The target was a DUF1934 domain-containing protein from Bacillota.

Target sequence: MKTKIQLIDKISNQVIYEGKALIESDLSKEKLVFQDEERTYVWKVFEKGLIIETISEANVHLTLRQDHSTQGHIRTDFGQIDLQCRTTLYKIDKNYVEVVYELLQGKDSQNFHFILYKMNEEELHEIH

Starting minibinder sequence: MDEKRQRELAFLAGKFAPALPAADYRYLKRIERDPRKGERLQRFYEENRGRLTGEKLREILAELRAEE

Co-folded model of the target and the binder:
């Protein structure tokens, strides 16, 4: 099933992606697959956690669970690094995924805040 | 060619891939191979290792893009 989504970086209120996503659901998770001209994104949305994968020249896998220390990794032509993930907010609703997390590697710390909205095509007809 | 710098910037691009619009991601990948702008981005990264965000990264990318 395809649905229109909007991925927003809430730190800057910038839309990172707006377009169609393939959505596959079962009892335990919802999987969203979407892509732009540079990358393919896979978001696996579980009740208590989120897996984000980004497929490009850098292949990224992050496991994000609120109030847990979790793992991630990035693989490139230069090799692989491992990351510690700390998620301070994970909230889901019918058409909404919100996550706040930090990636840690030694002295490195990078911070992220995303909201992903799902939009029905009927709702999109009401938007210019 | 500084392979260590290129490696660091490649992983930086990976960490921030979900937070960068496609055009910014493409530009960052170009900067990986630019000795002058790559070194400036590496210095920026070193100064901000503790609290880097997508907004800060996009700001330095915009600054670098506006030069020349």
């Amino acid at each position: 099933m395809k649905t229109k989504i909007q991925l927003i970086d809430k730190i800057s209120n910038q839309v990172i992606y707006e377009g169609k996503a393939l959505i596959e659901s079962d009892l335990s998770k919802e999987k969203l697959v979407f892509q732009d001209e540079e990358r393919t994104y896979v978001w696996k949305v579980f009740e208590k956690g989120l897996i984000i994968e980004t497929i490009s020249e850098a292949n990224v896998h992050l496991t994000l669970r609120q109030d847990h220390s979790t793992q991630g990794h990035i693989r490139t032509d230069f090799g692989q690094i491992d990351l510690q993930c700390r998620t301070t907010l994970y909230k889901i609703d019918k058409n909404y995924v919100e996550v706040v997390y930090e990636l840690l590697q030694g002295k490195d710390s990078q911070n992220f805040h995303f909201i992903l909205y799902k939009m029905n095509e009927e709702e999109l007809h009401e938007i210019h | 060619m500084d392979e260590k710098r290129q490696r660091e910037l490649a992983f930086l691009a990976g960490k921030f891939a979900p937070a960068l619009p496609a055009a910014d991601y493409r530009y960052l990948k170009r900067i990986e191979r630019d000795p002058r702008k790559g070194e400036r981005l590496q210095r920026f990264y070193e100064e901000n290792r503790g609290r880097l965000t997508g907004e800060k990264l996009r700001e330095i990318l915009a600054e670098l893009r506006a030069e020349e």

All structures and outcomes were computed rather than measured, with each effect judged by comparing predicted interfaces.

## Trial 1

Phe11Ala/Phe16Ala/Ile60Phe ranked far lower than the starting design, which remained the working design. In binder helix 1, Phe11 had covered a target patch including Ile74, Thr76 and Ile81, while Phe16 had rested against target Gln110 and Phe112. Ile60, in helix 4, had made no consistent contact. The variant could not be placed reliably, so the removal of two rings could not be weighed against the addition of another.

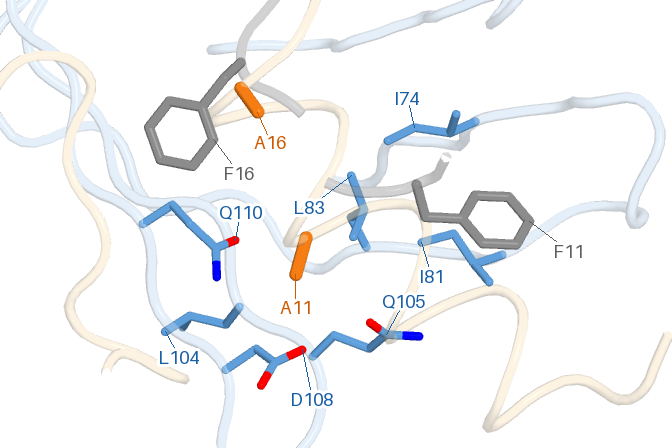
Phe11Ala/Phe16Ala on the earlier pose, with old side chains gray, new ones orange, and target residues, including Ile74, Ile81 and Gln110, blue. Each close-up shows one of several predicted models, with close polar atoms joined by dashes; the description keeps to bonds found in a majority of the models.

## Trial 2

With Glu3Ile/Phe11Ile/Ala17Ile, all in helix 1, predicted affinity fell, and the set was dropped. Binder position 3 lost target Phe78, and position 11 kept only Ile81 from its patch. Ile17 retained the backbone hydrogen bond to target Arg39 and added packing against Arg39, Thr54, Ala58 and Val60. Farther away, the binder lost packing at target Ile11, Ser12 and Gln14, perhaps because extra bulk at position 17 shifted its seating.

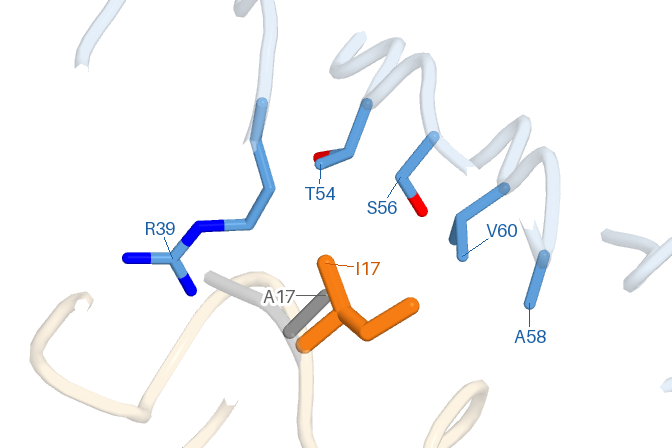
Ala17Ile among target Arg39, Thr54, Ala58 and Val60.

## Trial 3

Ala22Ile/Glu55Ala improved the modelled interface and became the working design. At the start of helix 2, Ala22 had touched target Asp36 and Glu37; the larger isoleucine lay against Asp36 and Glu38, and binder Arg26 gained packing with Glu37. Position 55, in helix 4, still met target Ser12. Either better coverage of the acidic loop or one less negative charge near an acidic target may have helped.

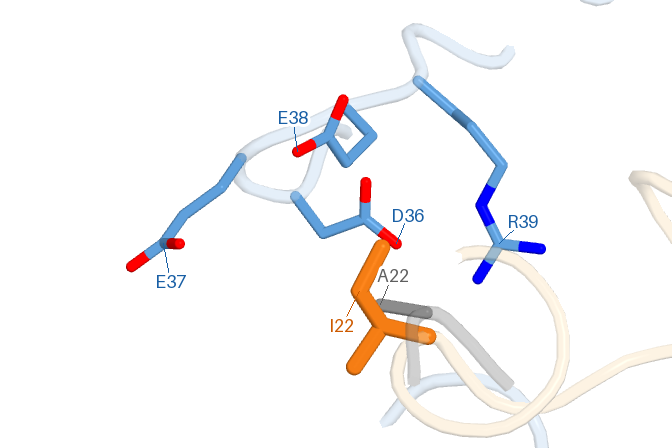
Ala22Ile beside target Asp36, Glu37, Glu38 and Arg39.

## Trial 4

Ala17Glu/Pro21Asp caused a large fall in predicted affinity and was discarded. The backbone of binder Ala17 had bonded to target Arg39, and Pro21, in the following loop, had leaned on target Gln14 and Ile16. No dependable complex emerged. Carboxylates are costly to shield from water, which may have made them unsuitable at these partly nonpolar sites.

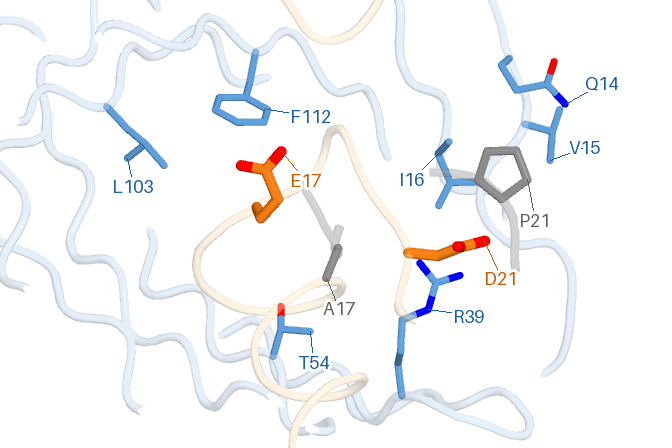
Ala17Glu/Pro21Asp overlaid on the earlier pose, near target Gln14, Ile16 and Arg39.

## Trial 5

After Ala19Val/Arg26Leu/Lys29Arg, the design ranked far lower and was set aside, its binding position uncertain. Binder loop residue Ala19 had nestled against target Phe112 and Phe114. In helix 2, Arg26 had formed salt bridges with target Glu37 and Glu38, and Lys29 with Glu57. Arginine preserved the charge at 29, so crowding by valine or the lost charge at 26 seemed likelier causes.

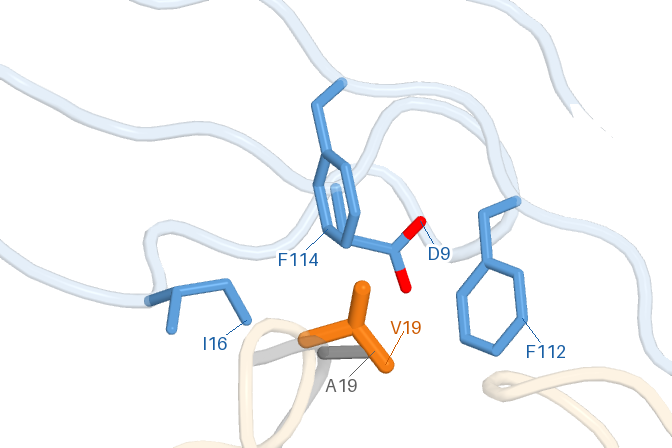
Ala19Val on the earlier pose, with target Ile16, Phe112 and Phe114.

## Trial 6

Phe16Leu/Leu20Thr/Leu52His made the modelled interface deteriorate sharply and was not kept. Binder Phe16 had contacted target Gln110 and Phe112. Both leucines sat in loops and had made backbone hydrogen bonds, Leu20 to target Arg39 and Leu52 to Ser109 and Asn111. Polar replacements might have unsettled those loops, but the variant had no trustworthy pose in which to check this.

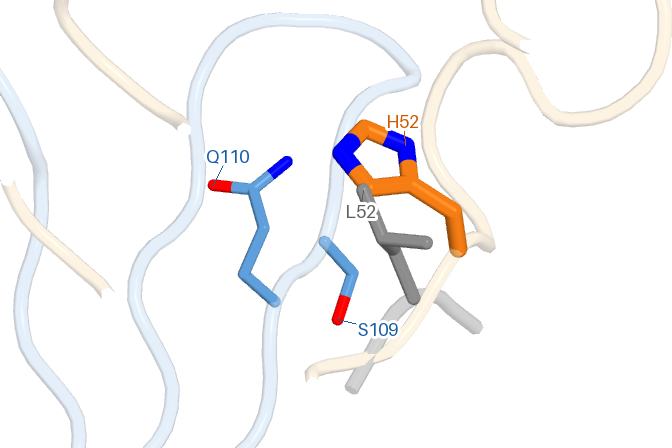
Leu52His superimposed on the earlier pose, beside target Ser109 and Gln110.

## Trial 7

For Lys15Met/Tyr25Phe, predicted affinity fell steeply, and neither mutation was retained. In helix 1, Met15 still touched target Ile74 and Gln110, but lacked lysine's hydrogen bonds to Gln105 and Gln110 and its salt bridge with Asp108. In helix 2, Phe25 stayed against target Glu38 and Arg39 without the hydrogen bond to Ser56. Much of the packing survived, suggesting that one or both polar tips mattered.

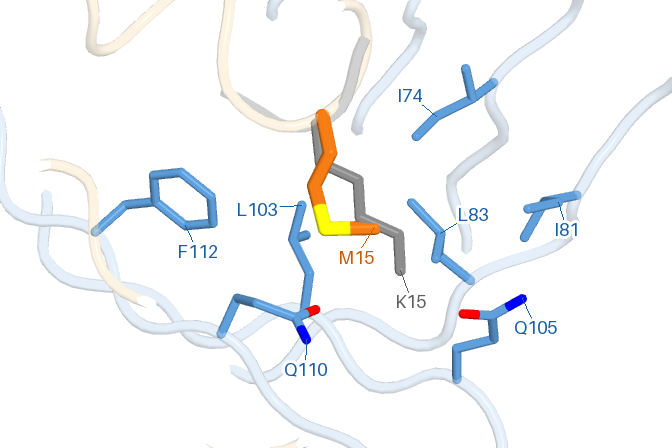
Lys15Met among target Ile74, Leu103, Gln105 and Gln110.

## Trial 8

Tyr45Leu/Gly50Ile ranked far below the working design and was abandoned without a credible bound arrangement. Tyr45, in helix 3, had hydrogen-bonded to target Asp108, which a leucine side chain cannot do. Binder Gly50 had only grazed target Lys107 and Ser109, but a bulky, branched residue may have strained its loop.

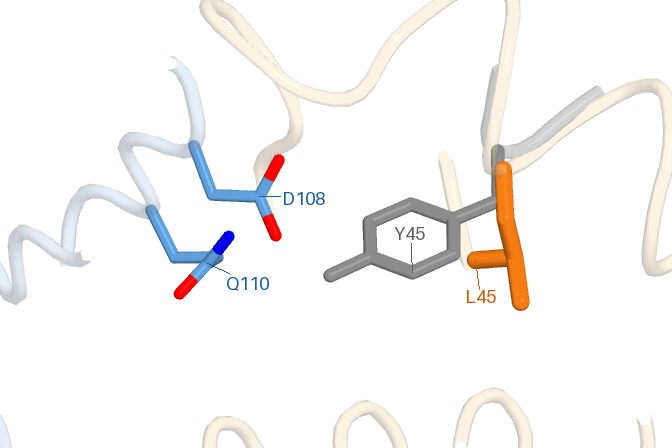
Tyr45Leu on the earlier pose, next to target Asp108 and Gln110.

## Trial 9

With Glu3Met/Ala10Ser/Ile22Asp, the modelled interface deteriorated badly, and the working design stood. In helix 1, Ala10 had packed against target Phe78, which Glu3 had scarcely reached. The new contacts could not be established. Binder Ile22 had lain against target Asp36 and Glu38, however, so an aspartate there was plausibly repelled.

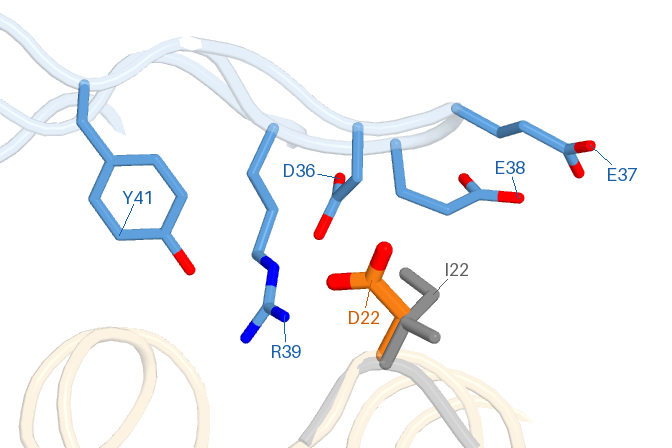
Ile22Asp overlaid on the earlier pose, facing target Asp36, Glu37 and Glu38.

## Trial 10

Ala19Arg/Tyr25Arg/Arg51Met lowered predicted affinity greatly and was rejected, with no reliable placement on the target. Arginine at binder position 19 was probably too large and polar for the site against target Phe112 and Phe114. Position 25 also gave up the tyrosine that had covered target Glu38 and Arg39 and bonded to Ser56. Binder loop residue Arg51 had made only glancing contacts.

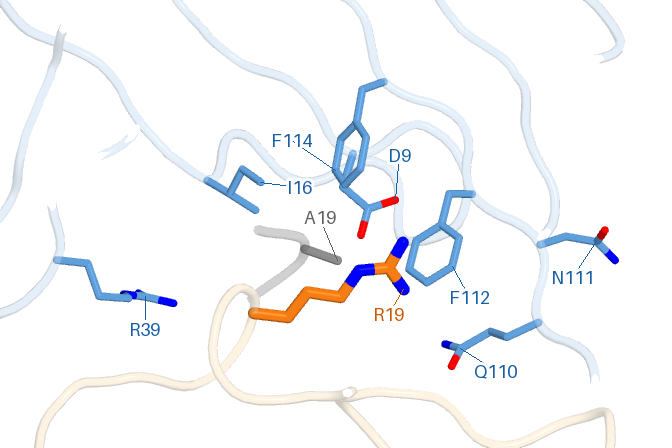
Ala19Arg with target Asp9, Ile16, Phe112 and Phe114.

## Trial 11

Ala13Phe/Lys29Arg/Gly54Ser ranked higher, and all three mutations were carried forward. Ser54, in helix 4, made a hydrogen bond to target Asp9 where glycine had no regular partner. Binder Arg29 kept the salt bridge with target Glu57, while Phe13, in helix 1, found no consistent contact. The new bond was a plausible contributor, though not isolated, and the gain came despite lost polar contacts with target Asp108 and Ser56.

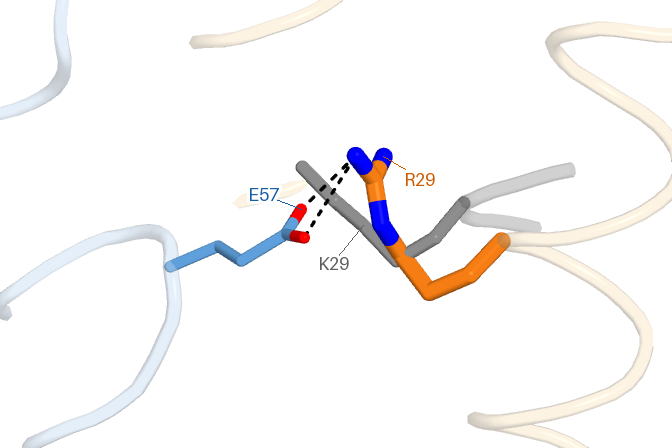
Lys29Arg beside target Glu57.

## Trial 12

On introducing Phe11Ala/Pro18Asn/Gly50Ser, predicted affinity rose, giving a new working design. Binder Ala11 merely brushed target Ile81, so the broad phenylalanine contact was dispensable in this combination. In the loops, Asn18 met target Thr54 as proline had, but lost a backbone bond to Tyr41, and Ser50 remained peripheral. Binder Lys15 and Tyr25 regained their links to target Asp108 and Ser56, possibly because replacing proline let the first loop relax.

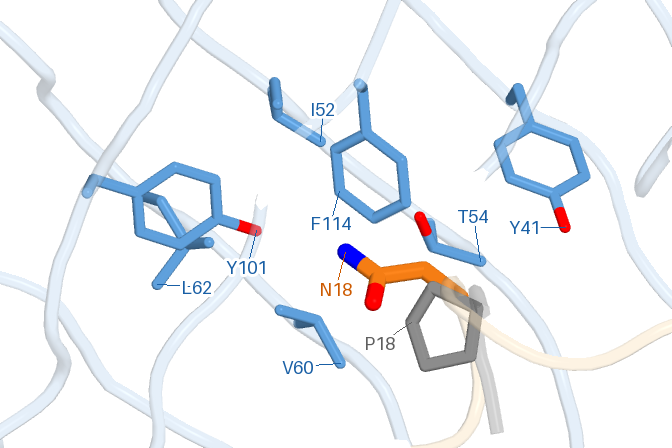
Pro18Asn among target Tyr41, Ile52, Thr54 and Phe114.

## Trial 13

Arg7Tyr/Tyr25Glu/Arg51Met ranked much lower and was discarded. Tyr7, in helix 1, kept contact with target Phe78 and reached Ile81 and Gln105. Binder Glu25 formed a salt bridge with target Arg39 but lost tyrosine's contacts with Glu38, Ser56 and Glu57, and binder Met51 lost the backbone bonds to target Ser109. The new salt bridge may have been poor compensation for placing a carboxylate near two target glutamates.

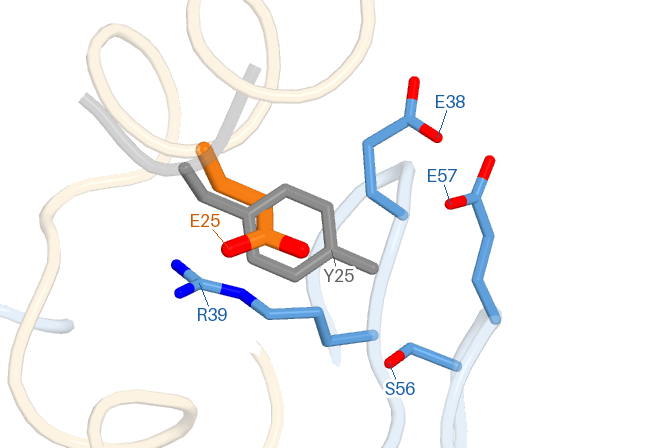
Tyr25Glu with target Glu38, Arg39, Ser56 and Glu57.

## Trial 14

Under Asn18Leu/Arg51Asn/Arg58Thr, the modelled interface deteriorated, so the working design was unchanged. Binder Leu18 exchanged target Thr54 for Tyr41, Ile52 and Phe114, an apparently good hydrophobic match. However, binder Asn51 lost the backbone bonds to target Ser109, and Thr58, in helix 4, replaced packing against target Gln14 with a hydrogen bond. The contacts did not single out a cause.

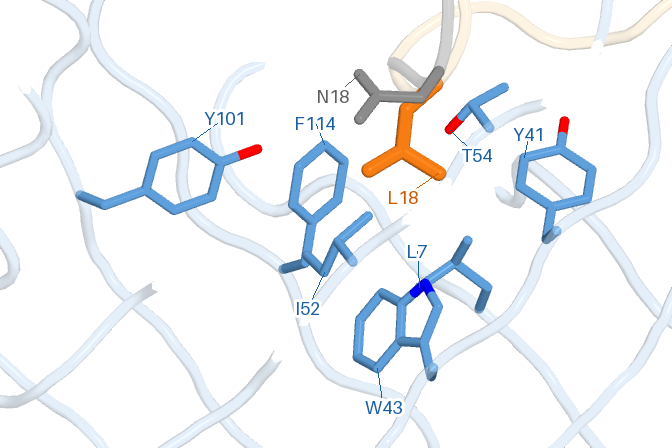
Asn18Leu among target Tyr41, Ile52, Thr54 and Phe114.

## Trial 15

Pro21Leu/Ile22Asp brought a steep fall in predicted affinity and was dropped, with no convincing complex. Binder Pro21 had touched target Gln14, and Ile22 had spanned target Asp36, Glu37 and Glu38. As in trial 9, charge repulsion was a reasonable explanation, although losing the rigid proline just before helix 2 could also have contributed.

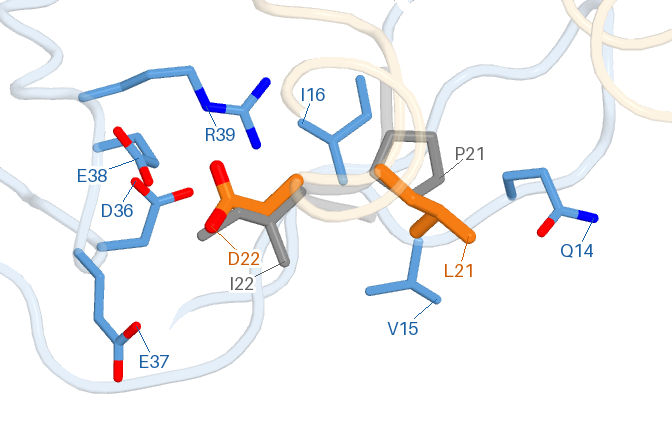
Pro21Leu/Ile22Asp on the earlier pose, near target Gln14, Asp36, Glu37 and Glu38.

## Trial 16

The Ala19His/Ile22Lys/Ala55Tyr variant ranked far lower and was not adopted. Binder His19 kept target Phe114 but lost Phe112, while Tyr55 kept target Ile11 but lost Ser12. Binder Lys22 gained a salt bridge with target Glu37 and gave up packing with Glu38. Complementary charge did not rescue the set, and crowding at position 19 was again a suspect.

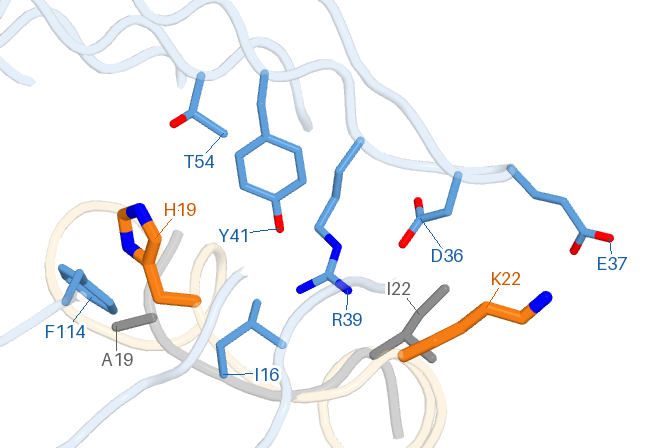
Ala19His/Ile22Lys with target Asp36, Glu37, Arg39 and Phe114.

## Trial 17

Leu52Met/Ala55Tyr left predicted affinity about the same and was not carried forward. Binder Met52 lost leucine's backbone bonds to target Ser109 and Asn111 and only skimmed Gln110. Like alanine before it, Tyr55 lay against target Ile11 and Ser12, making it a less likely cause of the fall in trial 16. The contacts did not explain why the lost bonds cost so little.

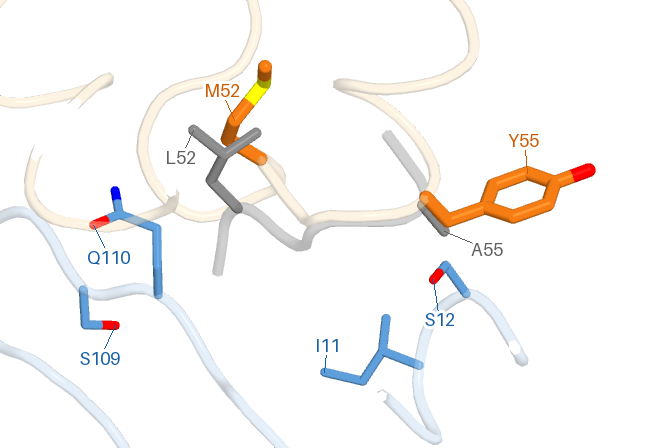
Leu52Met/Ala55Tyr beside target Ile11, Ser12, Ser109 and Gln110.

## The design and its target

The best design came from trial 12 and ranked far higher than the start. It carried Phe11Ala/Ala13Phe/Pro18Asn/Ala22Ile/Lys29Arg/Gly50Ser/Gly54Ser/Glu55Ala.

Final sequence: MDEKRQRELAALFGKFANALPIADYRYLRRIERDPRKGERLQRFYEENRSRLTSAKLREILAELRAEE

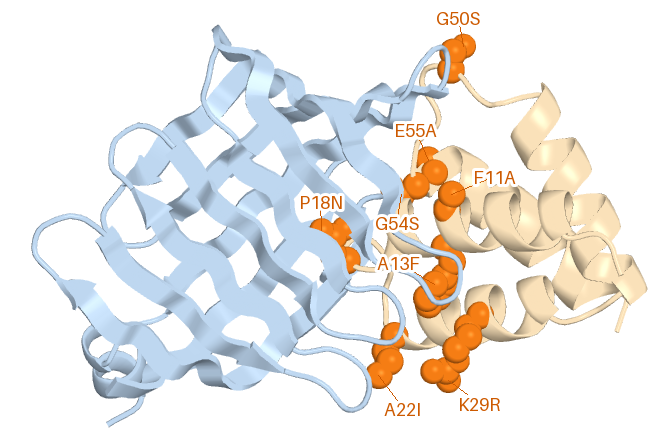
The whole final complex, with the target pale blue, the binder pale orange and side chains that differ from the start as orange spheres.

Because mutations always came in groups, preferences at single positions remained inferences. In helix 1 and the following loop, the predictions favored Lys15 reaching target Gln105 and Asp108, an aromatic Phe16 against target Phe112, and a small Ala19 against target Phe112 and Phe114. The backbones of binder Ala17 and Leu20 held target Arg39, while a large residue at 11 was optional.

In helix 2, they favored hydrophobic Ile22 against the target's acidic loop, Tyr25 with both ring and hydroxyl, and positive charges at 26 and 29 facing target Glu37, Glu38 and Glu57. Farther along, they favored binder Tyr45 and Arg49 beside target Asp108, a loop backbone paired with target Ser109, and small residues at 50 and 54, with Ser54 bonding to target Asp9.

The predictions disfavored sets that enlarged binder Ala17 or Ala19, put acidic residues at 17, 21, 22 or 25, or stripped the polar groups from 15, 25, 26 or 45.